# Side-chain replacements in a minibinder against a halobacterial Fido domain-containing protein

Target, a Fido domain-containing protein from Halobacteria (possibly a single domain of it): MADDMLPTPEEILATHEELEDAYNMQYTGTRVPAPKLDLRDILQECEQYERPYFRAACLLRQLITMHLFEDGNKRTAWVTTREYLSRLDEVPAERGPTSERVLKRIRRYDVGEIAEWLEKGEIDKDRLQP

Starting minibinder, 73 residues: SERERILRRYRELEREAERAKRAGDLKREVEALKRLVNYADRHGVPNLEPLYAMIMAIHAYRAELRRRGLPPR

Here is the predicted structure of the unmutated complex.
Amino acid sequence: MADDMLPTPEEILATHEELEDAYNMQYTGTRVPAPKLDLRDILQECEQYERPYFRAACLLRQLITMHLFEDGNKRTAWVTTREYLSRLDEVPAERGPTSERVLKRIRRYDVGEIAEWLEKGEIDKDRLQP
Amino acid sequence: SERERILRRYRELEREAERAKRAGDLKREVEALKRLVNYADRHGVPNLEPLYAMIMAIHAYRAELRRRGLPPR
């Protein structure tokens, strides 16, 4: 069986720390007292989806919207989601400048819409307006 | 134009990182990707994919250090 497991809370925190070390963030650290607990809850929600792209979409959306870090939430979410898909030999269909616009506005889309975007690059671009 | 100069420099940094990757020089690759990502961020250039590549290179470099019995960085 391919390793289809979502990342652990520790892996996500390590990714964020690596980003803080390599990328001169204006603010550092977490906004919450026990981030591993919040991450565990996020991962439990994502596990309820059976399809890998739905799990990836849930992970991306939840990491961005839960806002666990002072800075780097979108970047951490993207790298974490990319690592998950990479374990499955998958690559998001859209990886260009539109990706940053979608992440900035991710609350406007549900998990299924984000999953279609990750898998096929299809998304309602009218909702990318300011 | 200023935009053309920024993108030209961005592509130079990309090529530097790619050369390091092809050479198998993980430390050099990590340093080149850090420069690329920070340059792109400073100038508002989309950088999610180089950011991912940077993290993957860091993981690979740490794995190499562990394999050699050296402390992680």

The site is mostly helical. Target residues Leu19, Ala22, Tyr23, Trp78, Val79 and Leu103 offer nonpolar surface among acidic Glu18, Glu83 and Glu100 and basic Arg75, Arg82 and Arg95. The binder meets them with helix 2, helix 3 and the connecting loop.

All structures and effects on binding described here are computed predictions, not measurements. Each variant is built on and compared with the baseline, the best design up to that point.

## P46F and L51F

In the P46F/L51F variant, predicted recognition of the target is intact, and the starting design remains the baseline. On binder helix 3, Phe51 keeps leucine's contacts with target Leu19, Tyr23 and Arg75 but misses Val79. In the loop, Phe46 lies against target Glu100, where proline meets Pro97. Hydrogen bonds from binder Asn38 and Asn47 also disappear, with no evident net cost.

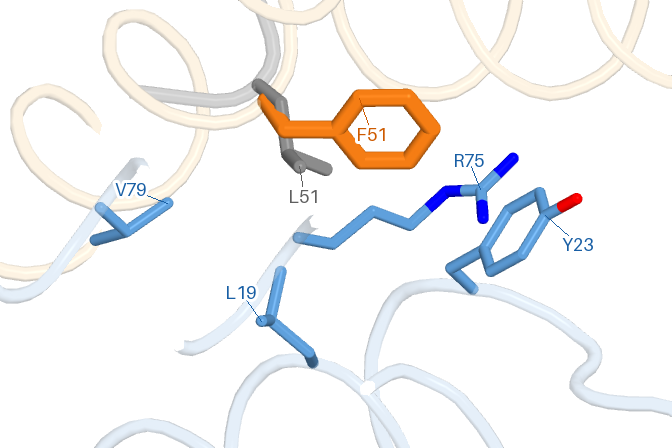
L51F, with the old side chain in gray, the new one in orange, and target Leu19, Tyr23, Arg75 and Val79 in blue. Here and below, any dashes link polar atoms that lie close in one sampled model; the text goes by what most predictions agree on, which may be fewer bonds.

## P46V and E49D

Swap in P46V and E49D and the design ends up a weaker binder in the prediction, so both are dropped. Binder Glu49, early in helix 3, hydrogen-bonds to target Trp78 and forms salt bridges with Arg82 and Arg95. Aspartate, one carbon shorter, retains only the Arg82 bridge. Lost reach is a plausible cause, although Val46 changes the loop at the same time, trading target Pro97 for Glu100.

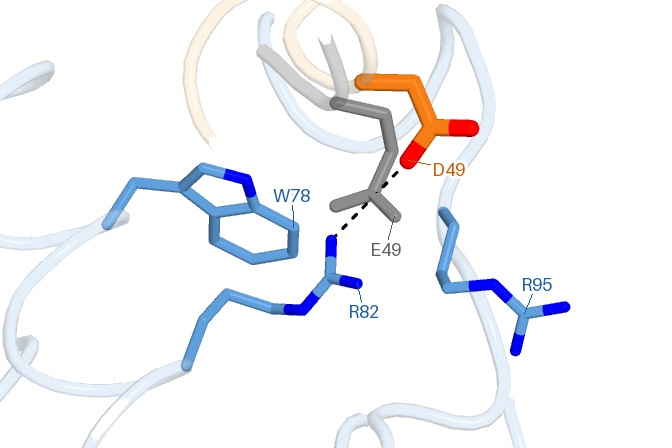
E49D beside target Trp78, Arg82 and Arg95.

## A53E

The predicted effect of A53E on binding, judged against the baseline, is neutral. Position 53 lies on binder helix 3, but neither alanine nor glutamate makes a lasting contact with the target, which may be why the added charge matters little. Alanine stays.

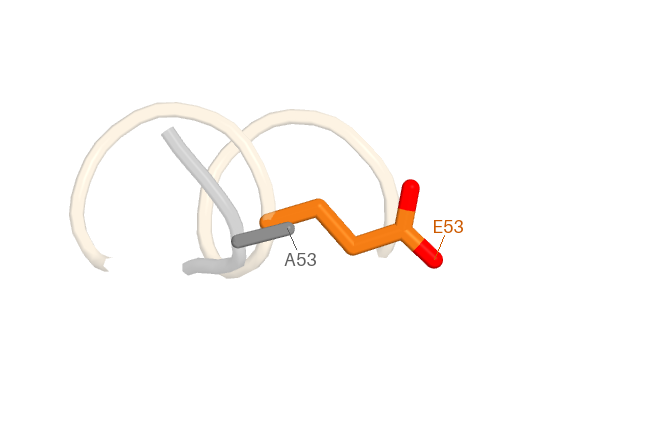
A53E, with no target residue close enough to draw.

## E18R and H59R

In the E18R/H59R variant, predicted recognition is better, and the pair enters the baseline. On binder helix 3, His59 offers a hydrogen bond to target Glu18. Arg59 forms salt bridges with target Glu18 and Glu83 and hydrogen-bonds to Thr15, so a long, positive side chain appears to suit this acidic patch. The binder's own residue 18, on helix 1, has no steady target contact in either form. That points toward Arg59, but the replacements are not tested separately.

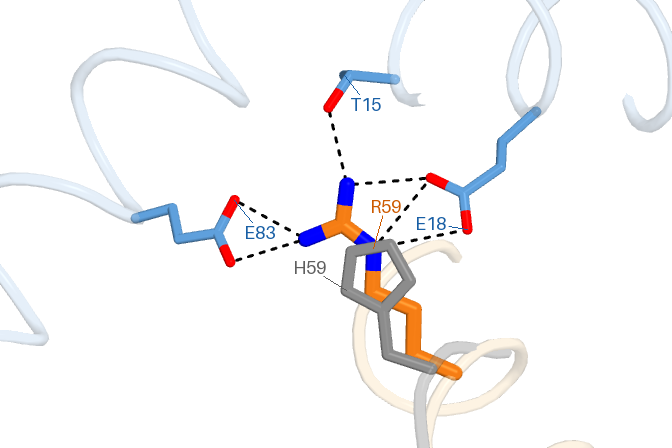
H59R among target Thr15, Glu18 and Glu83.

## R59K

Swap in R59K and the design is expected to bind much like the baseline, which keeps its arginine. Lysine holds the salt bridge to target Glu83 but lets go of Thr15 and Glu18. Elsewhere, binder Glu49 and Tyr52 gain hydrogen bonds to target Trp78 and Ser86, respectively. These may compensate, or positive charge may matter more here than arginine's full network.

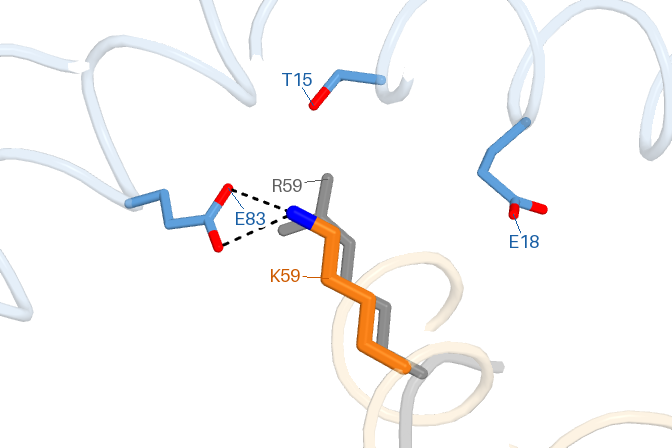
R59K with target Thr15, Glu18 and Glu83.

## V37I and M54V

The computed effect of V37I with M54V on binding is neutral, and the baseline stands. On binder helix 2, the larger Ile37 touches target Ala22 as well as Tyr23. On helix 3, shortening Met54 to valine removes its contacts with those same residues. One side chain may be covering surface that the other vacates.

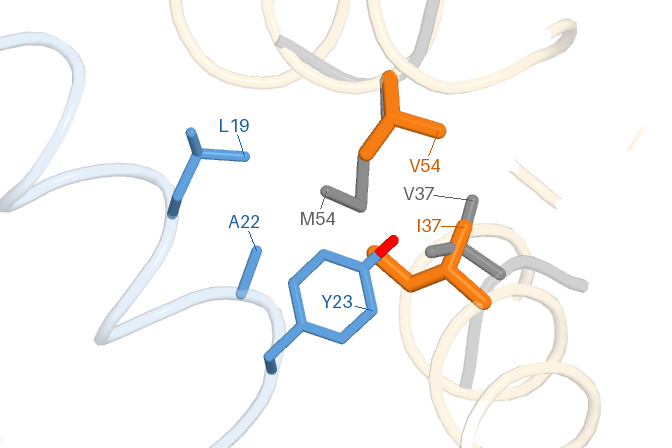
V37I and M54V near target Leu19, Ala22 and Tyr23.

## V37I and Y52K

In the V37I/Y52K variant, modelled recognition is poorer, and neither replacement is kept. Tyr52, on binder helix 3, lies across target Val79, Arg82 and Glu83. Lysine retains the two charged neighbours but loses Val79, while Ile37 meets target Tyr23 as valine does. A flexible, charged chain probably covers this surface less well than a ring, though Ile37 may share the blame.

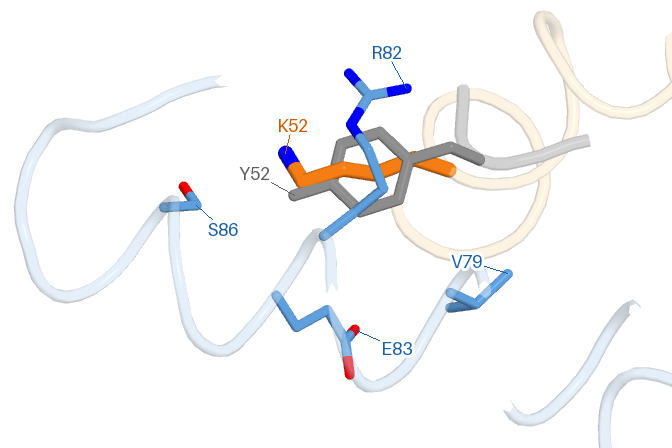
Y52K facing target Val79, Arg82, Glu83 and Ser86.

## Y52W and I58V

Swap in Y52W and I58V and predicted binding stays level with the baseline, which is unchanged. Trp52 covers target Val79, Arg82 and Glu83 as tyrosine does, suggesting that either aromatic ring can serve. Farther along binder helix 3, Ile58 only grazes target Ala22, so little is given up when valine falls out of contact.

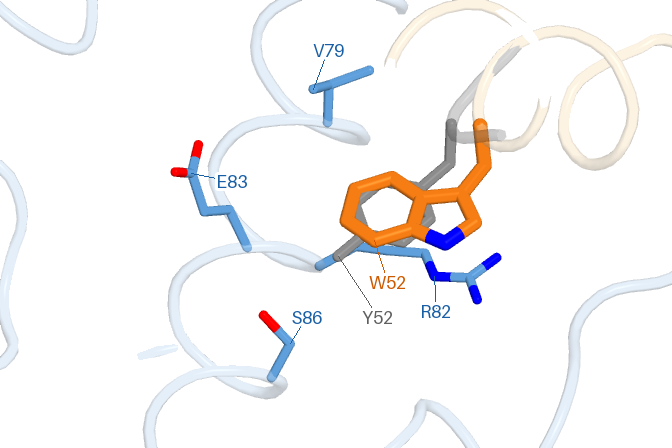
Y52W against target Val79, Arg82, Glu83 and Ser86.

## P46S and I55L

The effect of P46S with I55L is a reduction in predicted binding, so the pair is set aside. Ile55, on binder helix 3, rests on target Glu18, Leu19 and Val79, whereas the differently branched leucine misses Leu19. Ser46 still touches target Pro97 but lacks proline's rigidity. The salt bridge from binder Asp41 to target Arg75 also goes. A poorer nonpolar fit, a looser loop or both could be responsible.

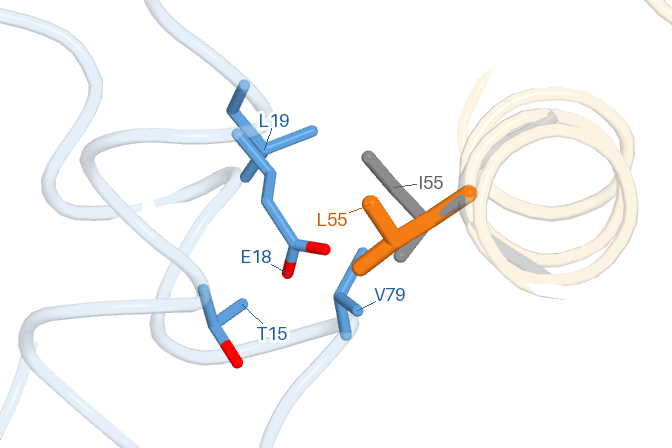
I55L with target Thr15, Glu18, Leu19 and Val79.

## Y52K and I58K

In the Y52K/I58K variant, predicted recognition is far poorer, and the baseline stands. Binder Lys52 loses tyrosine's contacts with target Val79 and Glu83 and puts a positive charge close to Arg82. Binder Glu49 also loses its salt bridge to target Arg95. Lys58 gains one with target Asp21, but the design suffers nonetheless. Both variants containing Lys52 fare worse, which suggests a preference for the ring, although neither isolates it.

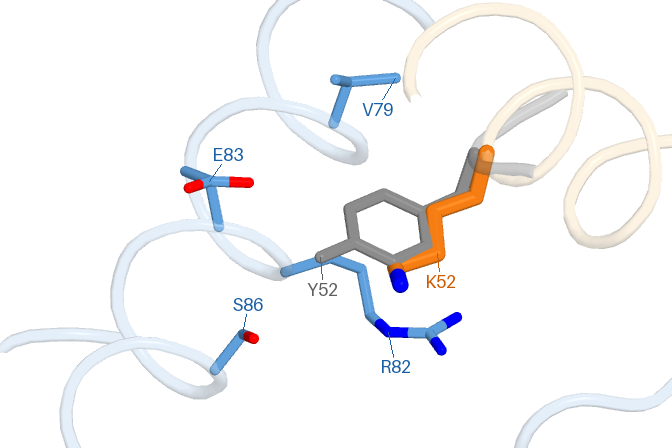
Y52K beside target Val79, Arg82, Glu83 and Ser86.

## A53E with Arg18 and Arg59 in the binder

Swap A53E into the present baseline and the design is expected to bind about as well as before. Position 53 again has no steady target partner, and the loss of contact between binder Met54 and target Tyr23 carries no apparent penalty. The replacement is not adopted.

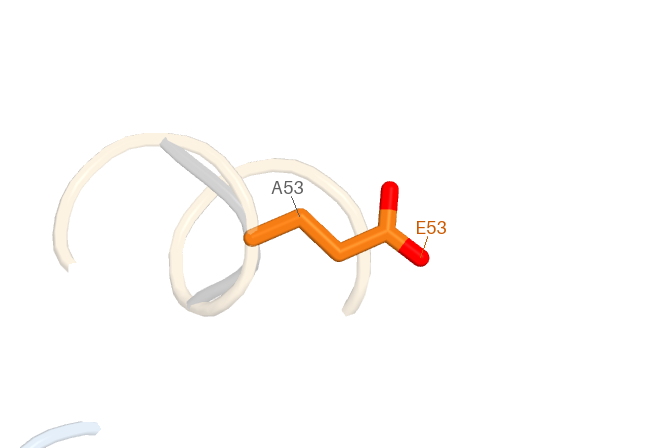
A53E, with no target residue within drawing distance.

## M54V and P71S

The effect of M54V with P71S is an improvement in predicted binding, and both join the baseline. This time Val54 keeps target Ala22 while releasing Tyr23, which binder Asn38 now touches. Binder Lys34 gains a salt bridge to target Asp21, and binder Arg62 loses one to target Glu18. Loop position 71 makes no steady target contact as proline or serine. The helices may settle differently, but the contacts do not show which replacement helps.

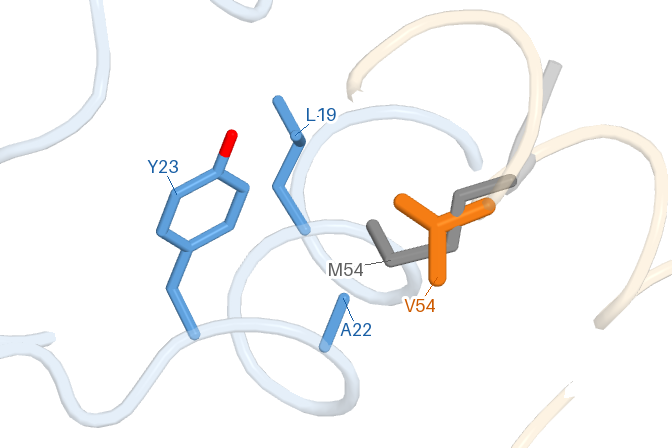
M54V near target Leu19, Ala22 and Tyr23.

## R59N and R62K

In the R59N/R62K variant, computed recognition is far poorer, so both arginines stay. Short, neutral Asn59 keeps only a hydrogen bond to target Glu83 in place of the network with Thr15, Glu18 and Glu83. One helical turn away, Lys62 pairs with target Glu18, where the baseline's Arg62 pairs with Glu17 and Asp21. Since lysine is tolerated at binder position 59, lost charge and reach there are a likely cause, though R62K may contribute.

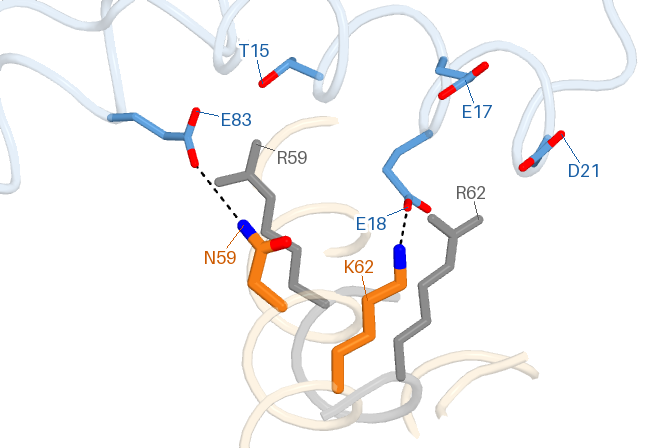
R59N and R62K with target Thr15, Glu17, Glu18, Asp21 and Glu83.

## V37I

Swap in V37I alone and the design ends up with weaker predicted binding, so valine stays. Ile37 adds a contact with target Ala22, but neighbouring binder Asn38 loses its hydrogen bond and packing with target Asn24. The extra bulk may disturb how helix 2 sits. Any such cost seems to depend on context, since V37I with M54V is neutral against an earlier baseline.

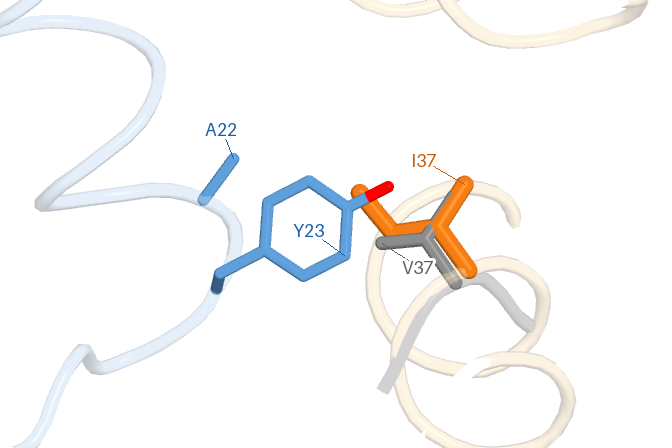
V37I beside target Ala22 and Tyr23.

## N47K

The modelled effect of N47K on binding is a reduction, and asparagine is retained. In the baseline loop, Asn47 hydrogen-bonds to target Tyr23 and makes a backbone hydrogen bond with Glu100, linking two parts of the site. Lysine holds neither partner. New contacts from binder Leu51 and Tyr52 do not make up the difference, suggesting that the compact amide helps seat the loop.

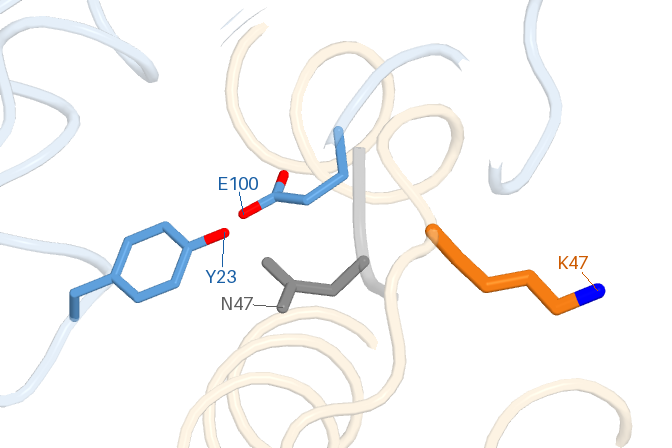
N47K with target Tyr23 and Glu100.

## L51A

In the L51A variant, predicted recognition is better, and alanine enters the baseline. Ala51 keeps target Tyr23 and Arg75 but gives up Leu19 and Val79, and binder Lys34 loses target Asp21 and Ala22. In exchange, binder Asn47 gains packing and a backbone hydrogen bond with target Tyr23, and binder Leu48 reaches target Arg75. The small side chain may let the loop settle closer. Bulk is evidently tolerable here, given the neutral variant containing Phe51, but seems unnecessary.

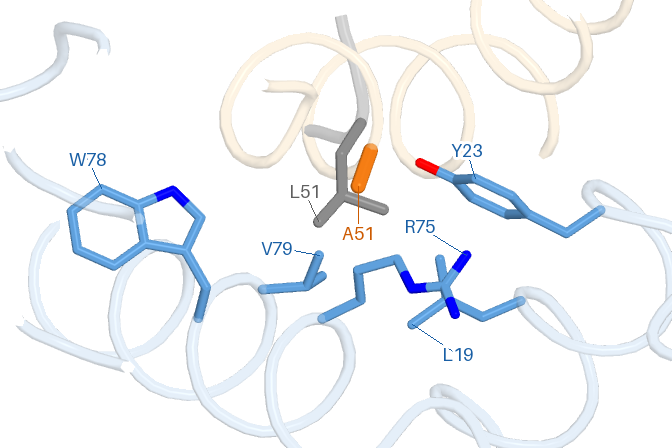
L51A among target Leu19, Tyr23, Arg75, Trp78 and Val79.

## The design with E18R, L51A, M54V, H59R and P71S

The best design overall carries these five replacements. It is predicted to bind far better than the starting design, and its interface is modelled with confidence.

Final sequence: SERERILRRYRELEREARRAKRAGDLKREVEALKRLVNYADRHGVPNLEPAYAVIMAIRAYRAELRRRGLSPR

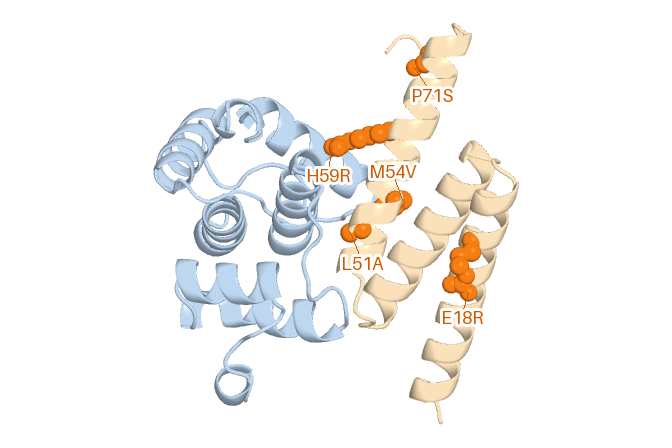
The final complex, with the target in pale blue, the binder in pale orange, and side chains that differ from the start as orange spheres.

## What this target wants from a binder

The predictions favor a closely seated loop, with binder Asn47 linking target Tyr23 and Glu100, and binder Leu48 resting against target Trp78 and Leu103. On helix 2, binder Val37, Asn38 and Asp41 gather around target Tyr23. On helix 3, the favored pattern is a small alanine at 51, an aromatic ring at 52, and nonpolar valine and isoleucine at 54 and 55, although the evidence for the last three comes from paired replacements.

They also favor complementary charges with enough reach: glutamate at binder position 49 for target Arg82 and Arg95, and arginine or lysine at 59 for the target's acidic patch, which binder Arg62 also meets. They argue against lysine at 47 and isoleucine at 37 and, less directly, against lysine at 52, aspartate at 49, leucine at 55 and asparagine at 59. A side chain that touches more of the target does not necessarily improve predicted binding, so each is best judged together with what its neighbours gain or lose.